# Nanobody swaps against a BolA family transcriptional regulator

The target was a BolA family transcriptional regulator from unclassified Candidatus Gracilibacteria.

Target sequence: MNNLYIEVEKRLRNVFGENVNIDFHDEKGDGKHFYLYIVSDIFEGKSRVERSKVVYSLLDDLLKTDYIHALRLKLKTNSEIIN

Starting nanobody, numbered sequentially like the target: QVQLQESGGGLVQAGGSLRLSCAASGSISGIDVMGWYRQAPGKEREFVAGITREGLTFYADSVKGRFTISRDNAKNTVYLQMNSLKPEDTAVYYCAVGDRLLTPSGIRLSDRPDYWGQGTQVTVSS

Predicted structure:
């Protein structure tokens, strides 16, 4: 996929909103191992598994076709990042 | 900062059992995946077992069917029940905490855990 970042950002912002705090990047420089950080109140009341399923449902074709081989997740609400 | 303290190691005869515990303390509200690694002398640290906050478990092939991981979220403690122990299970066992990792085959513990315990020795005599 020639523009994975644009496609992933677009899918995520369609669900989480244009102003959502997102960081998606290739953490090993190999085009296969990615980090995804999202802070959104959509996750409020959701377990860690439920949050992971929301993300998986948006990106599952990219995982199944190995455009994303591994995705390390941090999925938080705004209240969870406040000390 | 999260501190991890292992306990329950020791010397056991082959075929025996041990139960390891790991208690987490400090800034524990964000802890998701907890698990165990082990390191035998002269070898690399290897994954043993992991468990998510919701109780989803996963194991290294070498321990499937013999080891059971469980978790008490109220105590922020993870347990590793080790049955049918073999001399090749001899190692220092380390508790670890890290992010969940999505792969095509399911959820795993990150290969770069954020926190490690000091380790507990397990020795299995033949």
């Amino acid at each position: 996929m020639n523009n994975l970042y644009i496609e992933v950002e677009k899918r995520l912002r369609n669900v989480f909103g244009e102003n959502v705090n997102i960081d998606f990047h290739d953490e090993k420089g190999d085009g296969k191992h990615f980090y995804l950080y999202i802070v959104s109140d959509i996750f409020e009341g959701k377990s860690r598994v439920e949050r992971s399923k929301v993300v998986y449902s948006l990106l599952d074709d990219l995982l199944k076709t190995d455009y994303i081989h591994a995705l390390r997740l941090k999925l938080k609400t705004n209240s969870e990042i406040i000390n | 900062q999260v501190q991890l303290q292992e306990s329950g190691g020791g010397l056991v005869q082959a075929g025996g059992s041990l139960r390891l515990s790991c208690a987490a303390s400090g800034s524990i509200s964000g802890i998701d995946v907890m698990g165990w690694y082990r390191q035998a002398p002269g070898k690399e640290r290897e994954f043993v077992a992991g468990i998510t906050r919701e109780g989803l478990t996963f194991y290294a092939d070498s321990v499937k069917g013999r080891f059971t991981i469980s978790r008490d979220n109220a105590k922020n403690t993870v347990y590793l029940q080790m049955n049918s122990l073999k001399p090749e299970d001899t190692a220092v066992y380390y508790c670890a905490v890290g992010d969940r990792l999505l792969t095509p085959s399911g959820i795993r513990l990150s290969d770069r855990p954020d926190y490690w315990g000091q380790g507990t020795q397990v020795t299995v005599s033949s």

All structures and outcomes here came from computation, not from measured binding.

## Design 1: p.Leu102Ile and p.Arg112Asp

Together, p.Leu102Ile and p.Arg112Asp likely made a looser binder than the parent, the best design so far. In the parent's CDR3, Leu102 had nestled against target Tyr56, Leu71 and Leu73, while Arg112 formed a salt bridge with target Glu27. The variant could not be placed reliably, leaving the cause open, and was dropped.

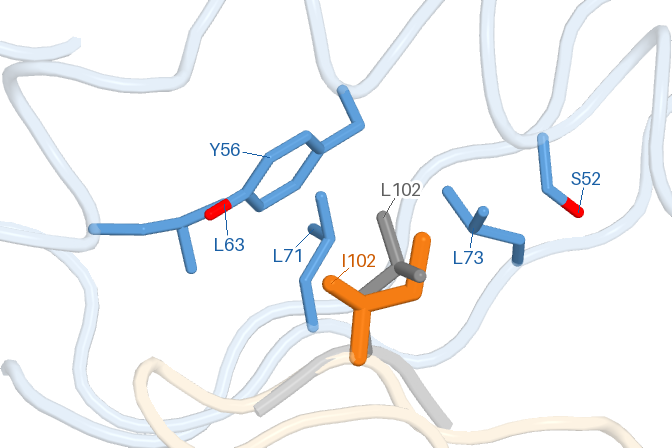
The p.Leu102Ile swap near target Tyr56, Leu71 and Leu73, with the old side chain gray, the new one orange and target residues blue. Each close-up shows one of several predicted models, with close polar atoms joined by dashes; the text counts only contacts that most of the models share.

## Design 2: p.Ser29Met, p.Arg100Met and p.Arg112Asp

With p.Ser29Met, p.Arg100Met and p.Arg112Asp, the predicted interaction was essentially undisturbed. The binder's CDR1 lost its backbone hydrogen bond from position 29 to target Arg48. In CDR3, Met100 kept the backbone pairing with target Leu73 and lay against Arg48, Val49 and Ser52. Asp112 traded a salt bridge with target Glu27 for one with Arg72. Gains and losses may have cancelled, and the parent stayed.

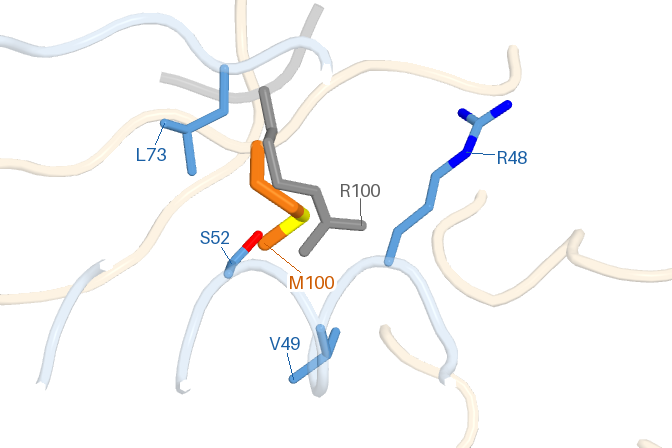
The p.Arg100Met swap near target Arg48, Val49, Ser52 and Leu73.

## Design 3: p.Thr103Asn

The modeled interface after p.Thr103Asn was plausibly less stable. Thr103 in CDR3 had only grazed target His69, and the variant found no dependable binding position. So marginal a contact did not explain the loss, and the swap was set aside.

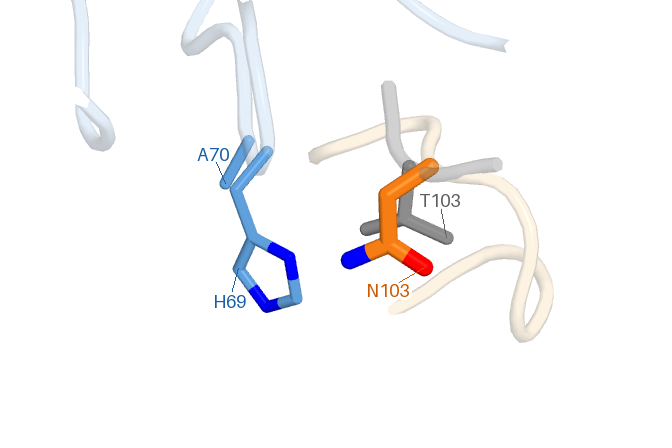
The p.Thr103Asn variant laid onto the parent's pose, near target His69 and Ala70.

## Design 4: p.Leu102Ile

When p.Leu102Ile was modeled alone, the complex was destabilized. Binder Leu102 had combined hydrophobic packing with backbone hydrogen bonding to target strand residue Leu71, but the variant's placement was uncertain. Isoleucine branches closer to the backbone, which perhaps fitted poorly in this parent's loop. Leucine stayed.

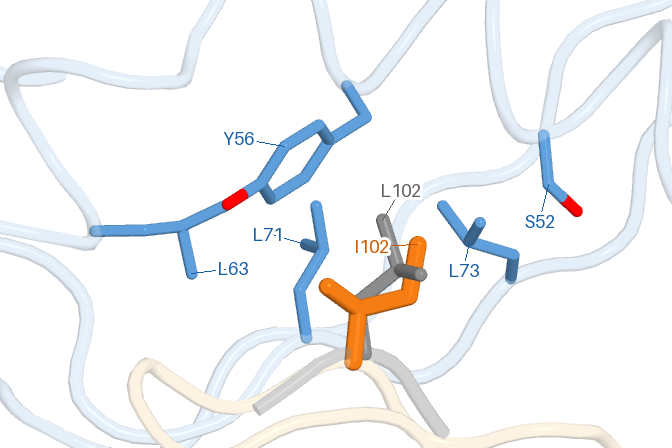
The p.Leu102Ile swap near target Tyr56, Leu63, Leu71 and Leu73.

## Design 5: p.Pro104Thr

With p.Pro104Thr in place, the parent was predicted to be roughly matched as a binder. Pro104 in CDR3 had brushed target Leu63, Asp66 and His69, and threonine added only a faint touch on Ile68. Neither side chain seemed to contribute much, and the parent was retained.

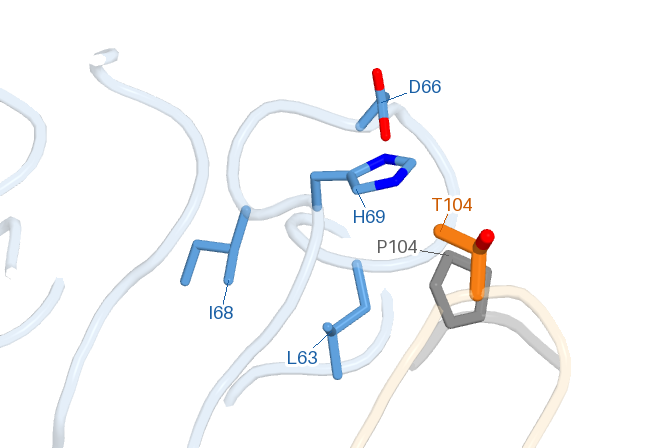
The p.Pro104Thr swap near target Leu63, Asp66, Ile68 and His69.

## Design 6: p.Arg100Lys

The p.Arg100Lys swap likely loosened binding. Binder Arg100 had rested against target Arg48 and Leu73 and hydrogen-bonded to Ser52, whereas the lysine variant gave no trustworthy pose and was discarded. Since methionine had been tolerated in design 2, positive charge seemed neither necessary nor sufficient here.

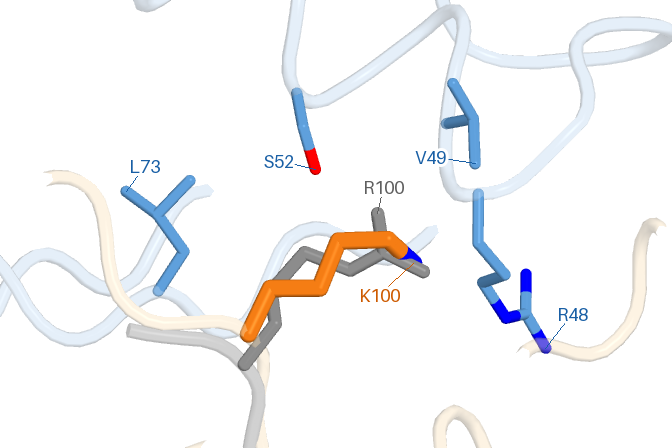
The p.Arg100Lys swap near target Arg48, Val49, Ser52 and Leu73.

## Design 7: p.Arg53Tyr

Due to p.Arg53Tyr, the predicted interaction was reinforced. Arg53 in CDR2 had held a positive charge close to Arg48 on a target helix. Tyrosine lay against that arginine instead, probably replacing repulsion with the favorable contact an aromatic ring can offer a cation. This design became the parent.

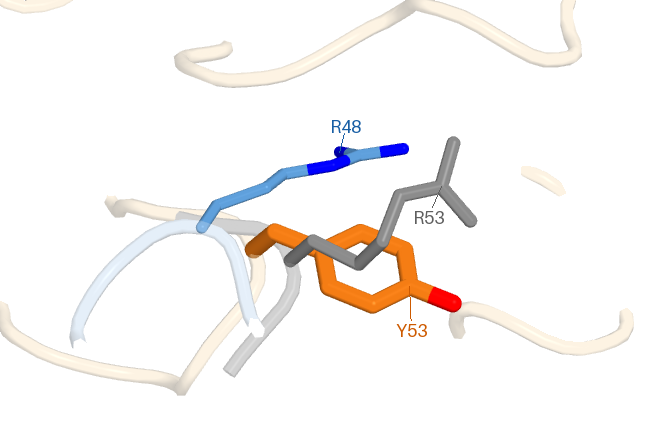
The p.Arg53Tyr swap beside target Arg48.

## Design 8: p.Arg100Met, p.Leu102Ile and p.Pro104Ala

The modeled interface after p.Arg100Met, p.Leu102Ile and p.Pro104Ala was plausibly far more stable. Binder Met100 kept arginine's contacts with target Arg48 and Leu73 without its charge. Ile102 extended leucine's hydrophobic contacts to target Val55 and Leu63, and the backbone of Ala104 hydrogen-bonded to target Tyr56. CDR1 also gained hydrogen bonds to target Lys76 and Glu80.

Isoleucine had fared poorly alone, so its new surroundings probably mattered, though no swap could be credited separately. All three were carried forward.

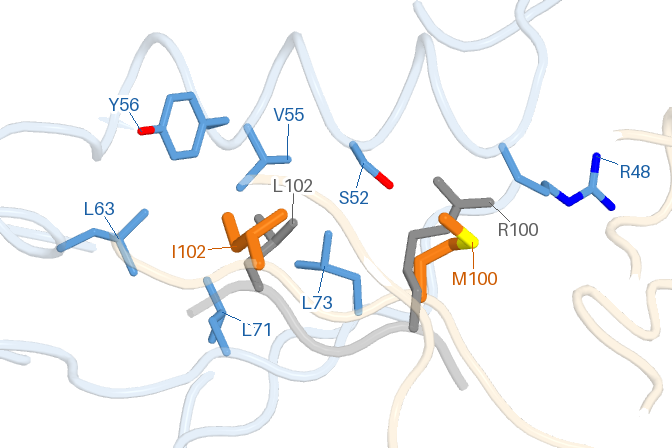
The p.Leu102Ile and p.Arg100Met swaps near target Arg48, Val55, Tyr56, Leu63 and Leu73.

## Design 9: p.Ile31Asn

When p.Ile31Asn was modeled, the complex was strongly destabilized. Ile31 in CDR1 had only skimmed target Arg48, and asparagine added glancing contacts with Arg51 and Lys74. However, binder Gly30 and Asp32 both lost their bonds to target Lys76, suggesting that isoleucine had supported the loop's shape. The parent stayed.

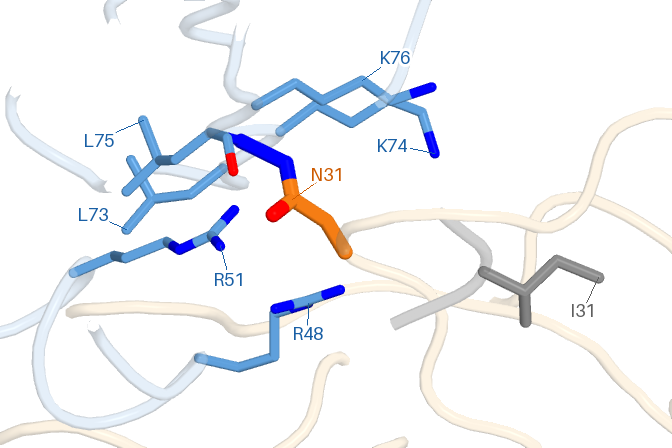
The p.Ile31Asn swap near target Arg48, Arg51, Lys74 and Lys76, with the parent laid onto the new pose.

## Design 10: p.Glu54Ser

Against p.Glu54Ser, the parent remained by far the better predicted binder. Glu54 in CDR2 had leaned on target Ser47 and engaged Arg48 through both a salt bridge and a hydrogen bond to its backbone. The variant could not be positioned with confidence, and short, neutral serine presumably lacked the necessary reach and charge.

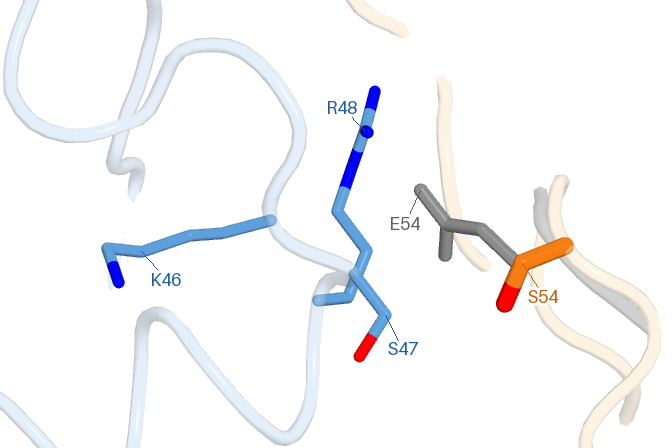
The p.Glu54Ser variant laid onto the parent's pose, near target Lys46, Ser47 and Arg48.

## Design 11: p.Tyr53Thr, p.Asp99Glu and p.Leu101Tyr

Combined, p.Tyr53Thr, p.Asp99Glu and p.Leu101Tyr likely made a much looser binder. They removed the binder's ring beside target Arg48, lengthened the acid bridging target Arg72 and Lys74, and enlarged the side chain lying on target Leu71 and Arg72. No reliable pose emerged to apportion the blame, and none was kept.

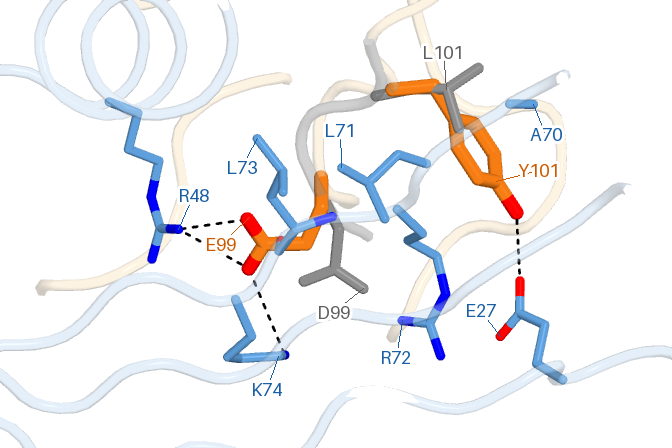
The p.Asp99Glu and p.Leu101Tyr swaps near target Leu71, Arg72 and Lys74.

## Design 12: p.Leu56Val and p.Ile102Tyr

Due to p.Leu56Val and p.Ile102Tyr, the predicted interaction was severely undermined. Val56 in CDR2 sat more closely on target Val49 than leucine had. Binder Tyr102 kept most hydrophobic contacts but lost target Val55, while binder Tyr53 and Met100 came away from target Arg48. The bulkier ring may have shifted the binder, though it was not tested alone. The pair was dropped.

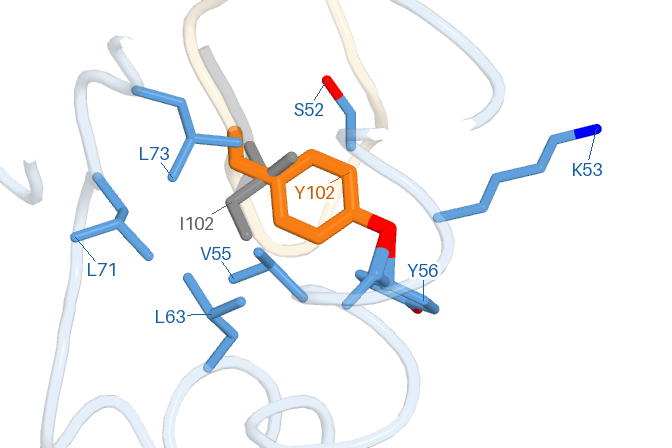
The p.Ile102Tyr swap near target Val55, Tyr56, Leu63, Leu71 and Leu73.

## Design 13: p.Asp32Asn

The modeled interface after p.Asp32Asn was plausibly much less stable. Asp32 in CDR1 had formed salt bridges with target Arg48 and Lys76. Asparagine still touched and hydrogen-bonded to Arg48, but binder Gly30 lost Lys76 and Tyr53 lost Arg48. With shape nearly unchanged, the missing charge was the likely cause, and aspartate stayed.

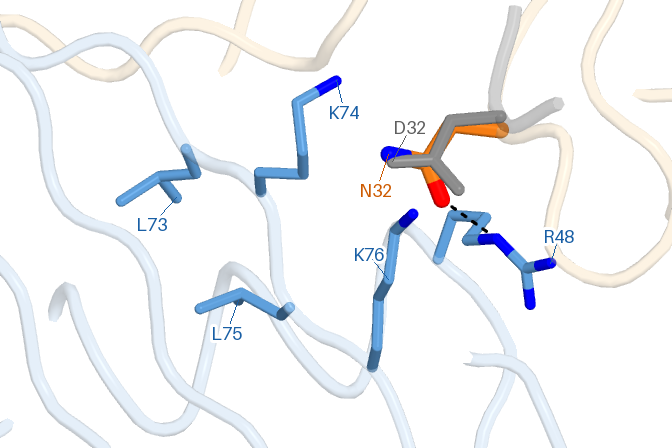
The p.Asp32Asn swap near target Arg48 and Lys76.

## Design 14: p.Gly30Ser and p.Thr103Asn

When p.Gly30Ser and p.Thr103Asn were modeled together, the complex was stabilized. Binder Ser30 kept glycine's backbone bond to target Lys76 and added side-chain hydrogen bonds to Arg48 and Lys76. Binder Asn103 merely brushed target Ala70, where threonine had packed. Binder Leu101 moved from target Leu71 and Arg72 to Ala70, and Ala104 lost its hydrogen bond. The new hydroxyl offered a plausible explanation, although serine was never tested alone. This design became the parent.

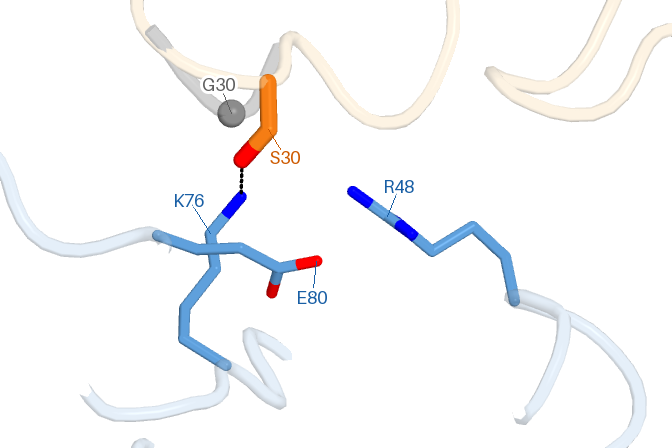
The p.Gly30Ser swap near target Arg48, Lys76 and Glu80.

## Design 15: p.Glu54Thr and p.Leu56Pro

With p.Glu54Thr and p.Leu56Pro, the parent was expected to remain much the better binder. Binder Thr54 kept contact with target Ser47 but lost glutamate's bonds to Arg48, as did nearby Ser30 its own hydrogen bond to that arginine. Binder Pro56, like leucine, hardly reached target Val49. The result echoed design 10, though proline may also have strained CDR2.

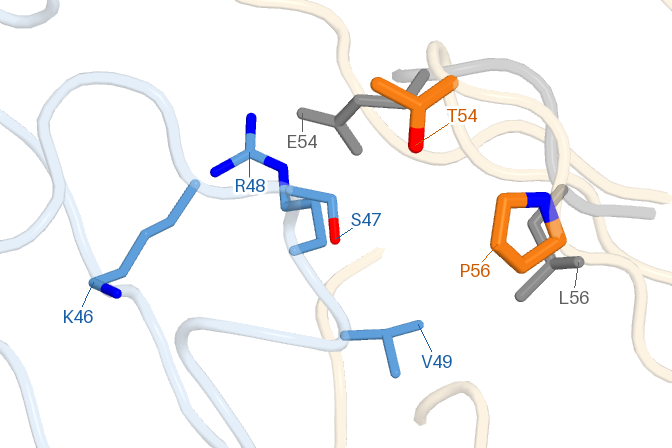
The p.Glu54Thr and p.Leu56Pro swaps near target Ser47, Arg48 and Val49.

## Design 16: p.Ser29Leu, p.Leu101Phe and p.Ile102Leu

Together, p.Ser29Leu, p.Leu101Phe and p.Ile102Leu likely weakened binding. Binder Leu29 exchanged a hydrogen bond to the backbone of target Glu80 for contact with Ile81. Binder Phe101 lay on target Leu71 and Arg72 rather than Ala70, and Leu102 kept the same partners as isoleucine. The lost hydrogen bond may have mattered, but the contacts did not settle it. The parent stayed.

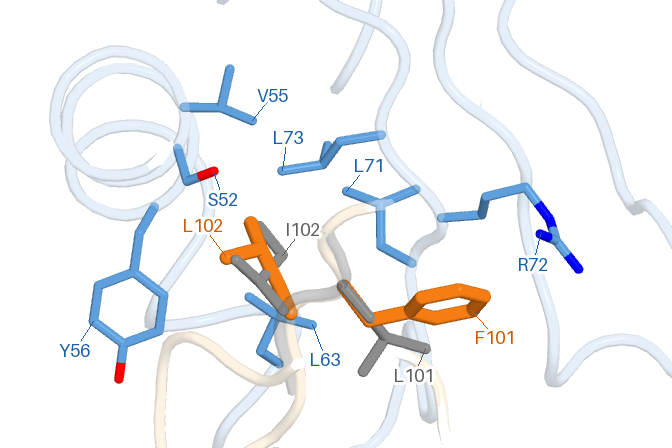
The p.Ile102Leu and p.Leu101Phe swaps near target Val55, Tyr56, Leu71 and Arg72.

## What the predictions favored

Design 14 was the best overall, with a confidently modeled interface and far better predicted binding than the start. It carried p.Gly30Ser, p.Arg53Tyr, p.Arg100Met, p.Leu102Ile, p.Thr103Asn and p.Pro104Ala.

Final sequence: QVQLQESGGGLVQAGGSLRLSCAASGSISSIDVMGWYRQAPGKEREFVAGITYEGLTFYADSVKGRFTISRDNAKNTVYLQMNSLKPEDTAVYYCAVGDMLINASGIRLSDRPDYWGQGTQVTVSS

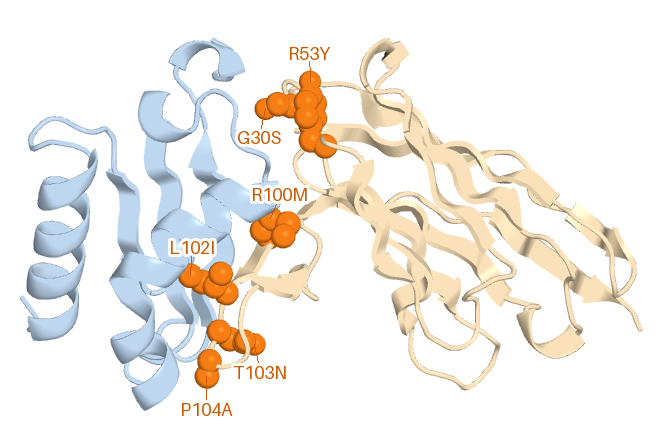
The final complex, with the target pale blue, the binder pale orange and side chains that differ from the start as orange spheres.

The predictions favored surrounding target Arg48 and Lys76 with complementary binder side chains: acids at 32 and 54, an aromatic ring at 53 and a small hydroxyl at 30. Ile31 appeared to support that arrangement, with Ser29 reaching target Glu80.

In CDR3, the favored design paired the backbones of Met100 and Ile102 with target Leu73 and Leu71. Ile102 filled the hydrophobic patch around target Val55, Tyr56 and Leu63, while binder Asp99 and Asp114 met target Arg72 and Lys74.

The models argued against neutralizing binder positions 32 or 54, placing arginine at 53, lysine at 100 or asparagine at 31, and, less certainly, tyrosine at 102. Ile102 and Asn103 each lost alone yet appeared in the best design, so they were favored only in combination with other swaps.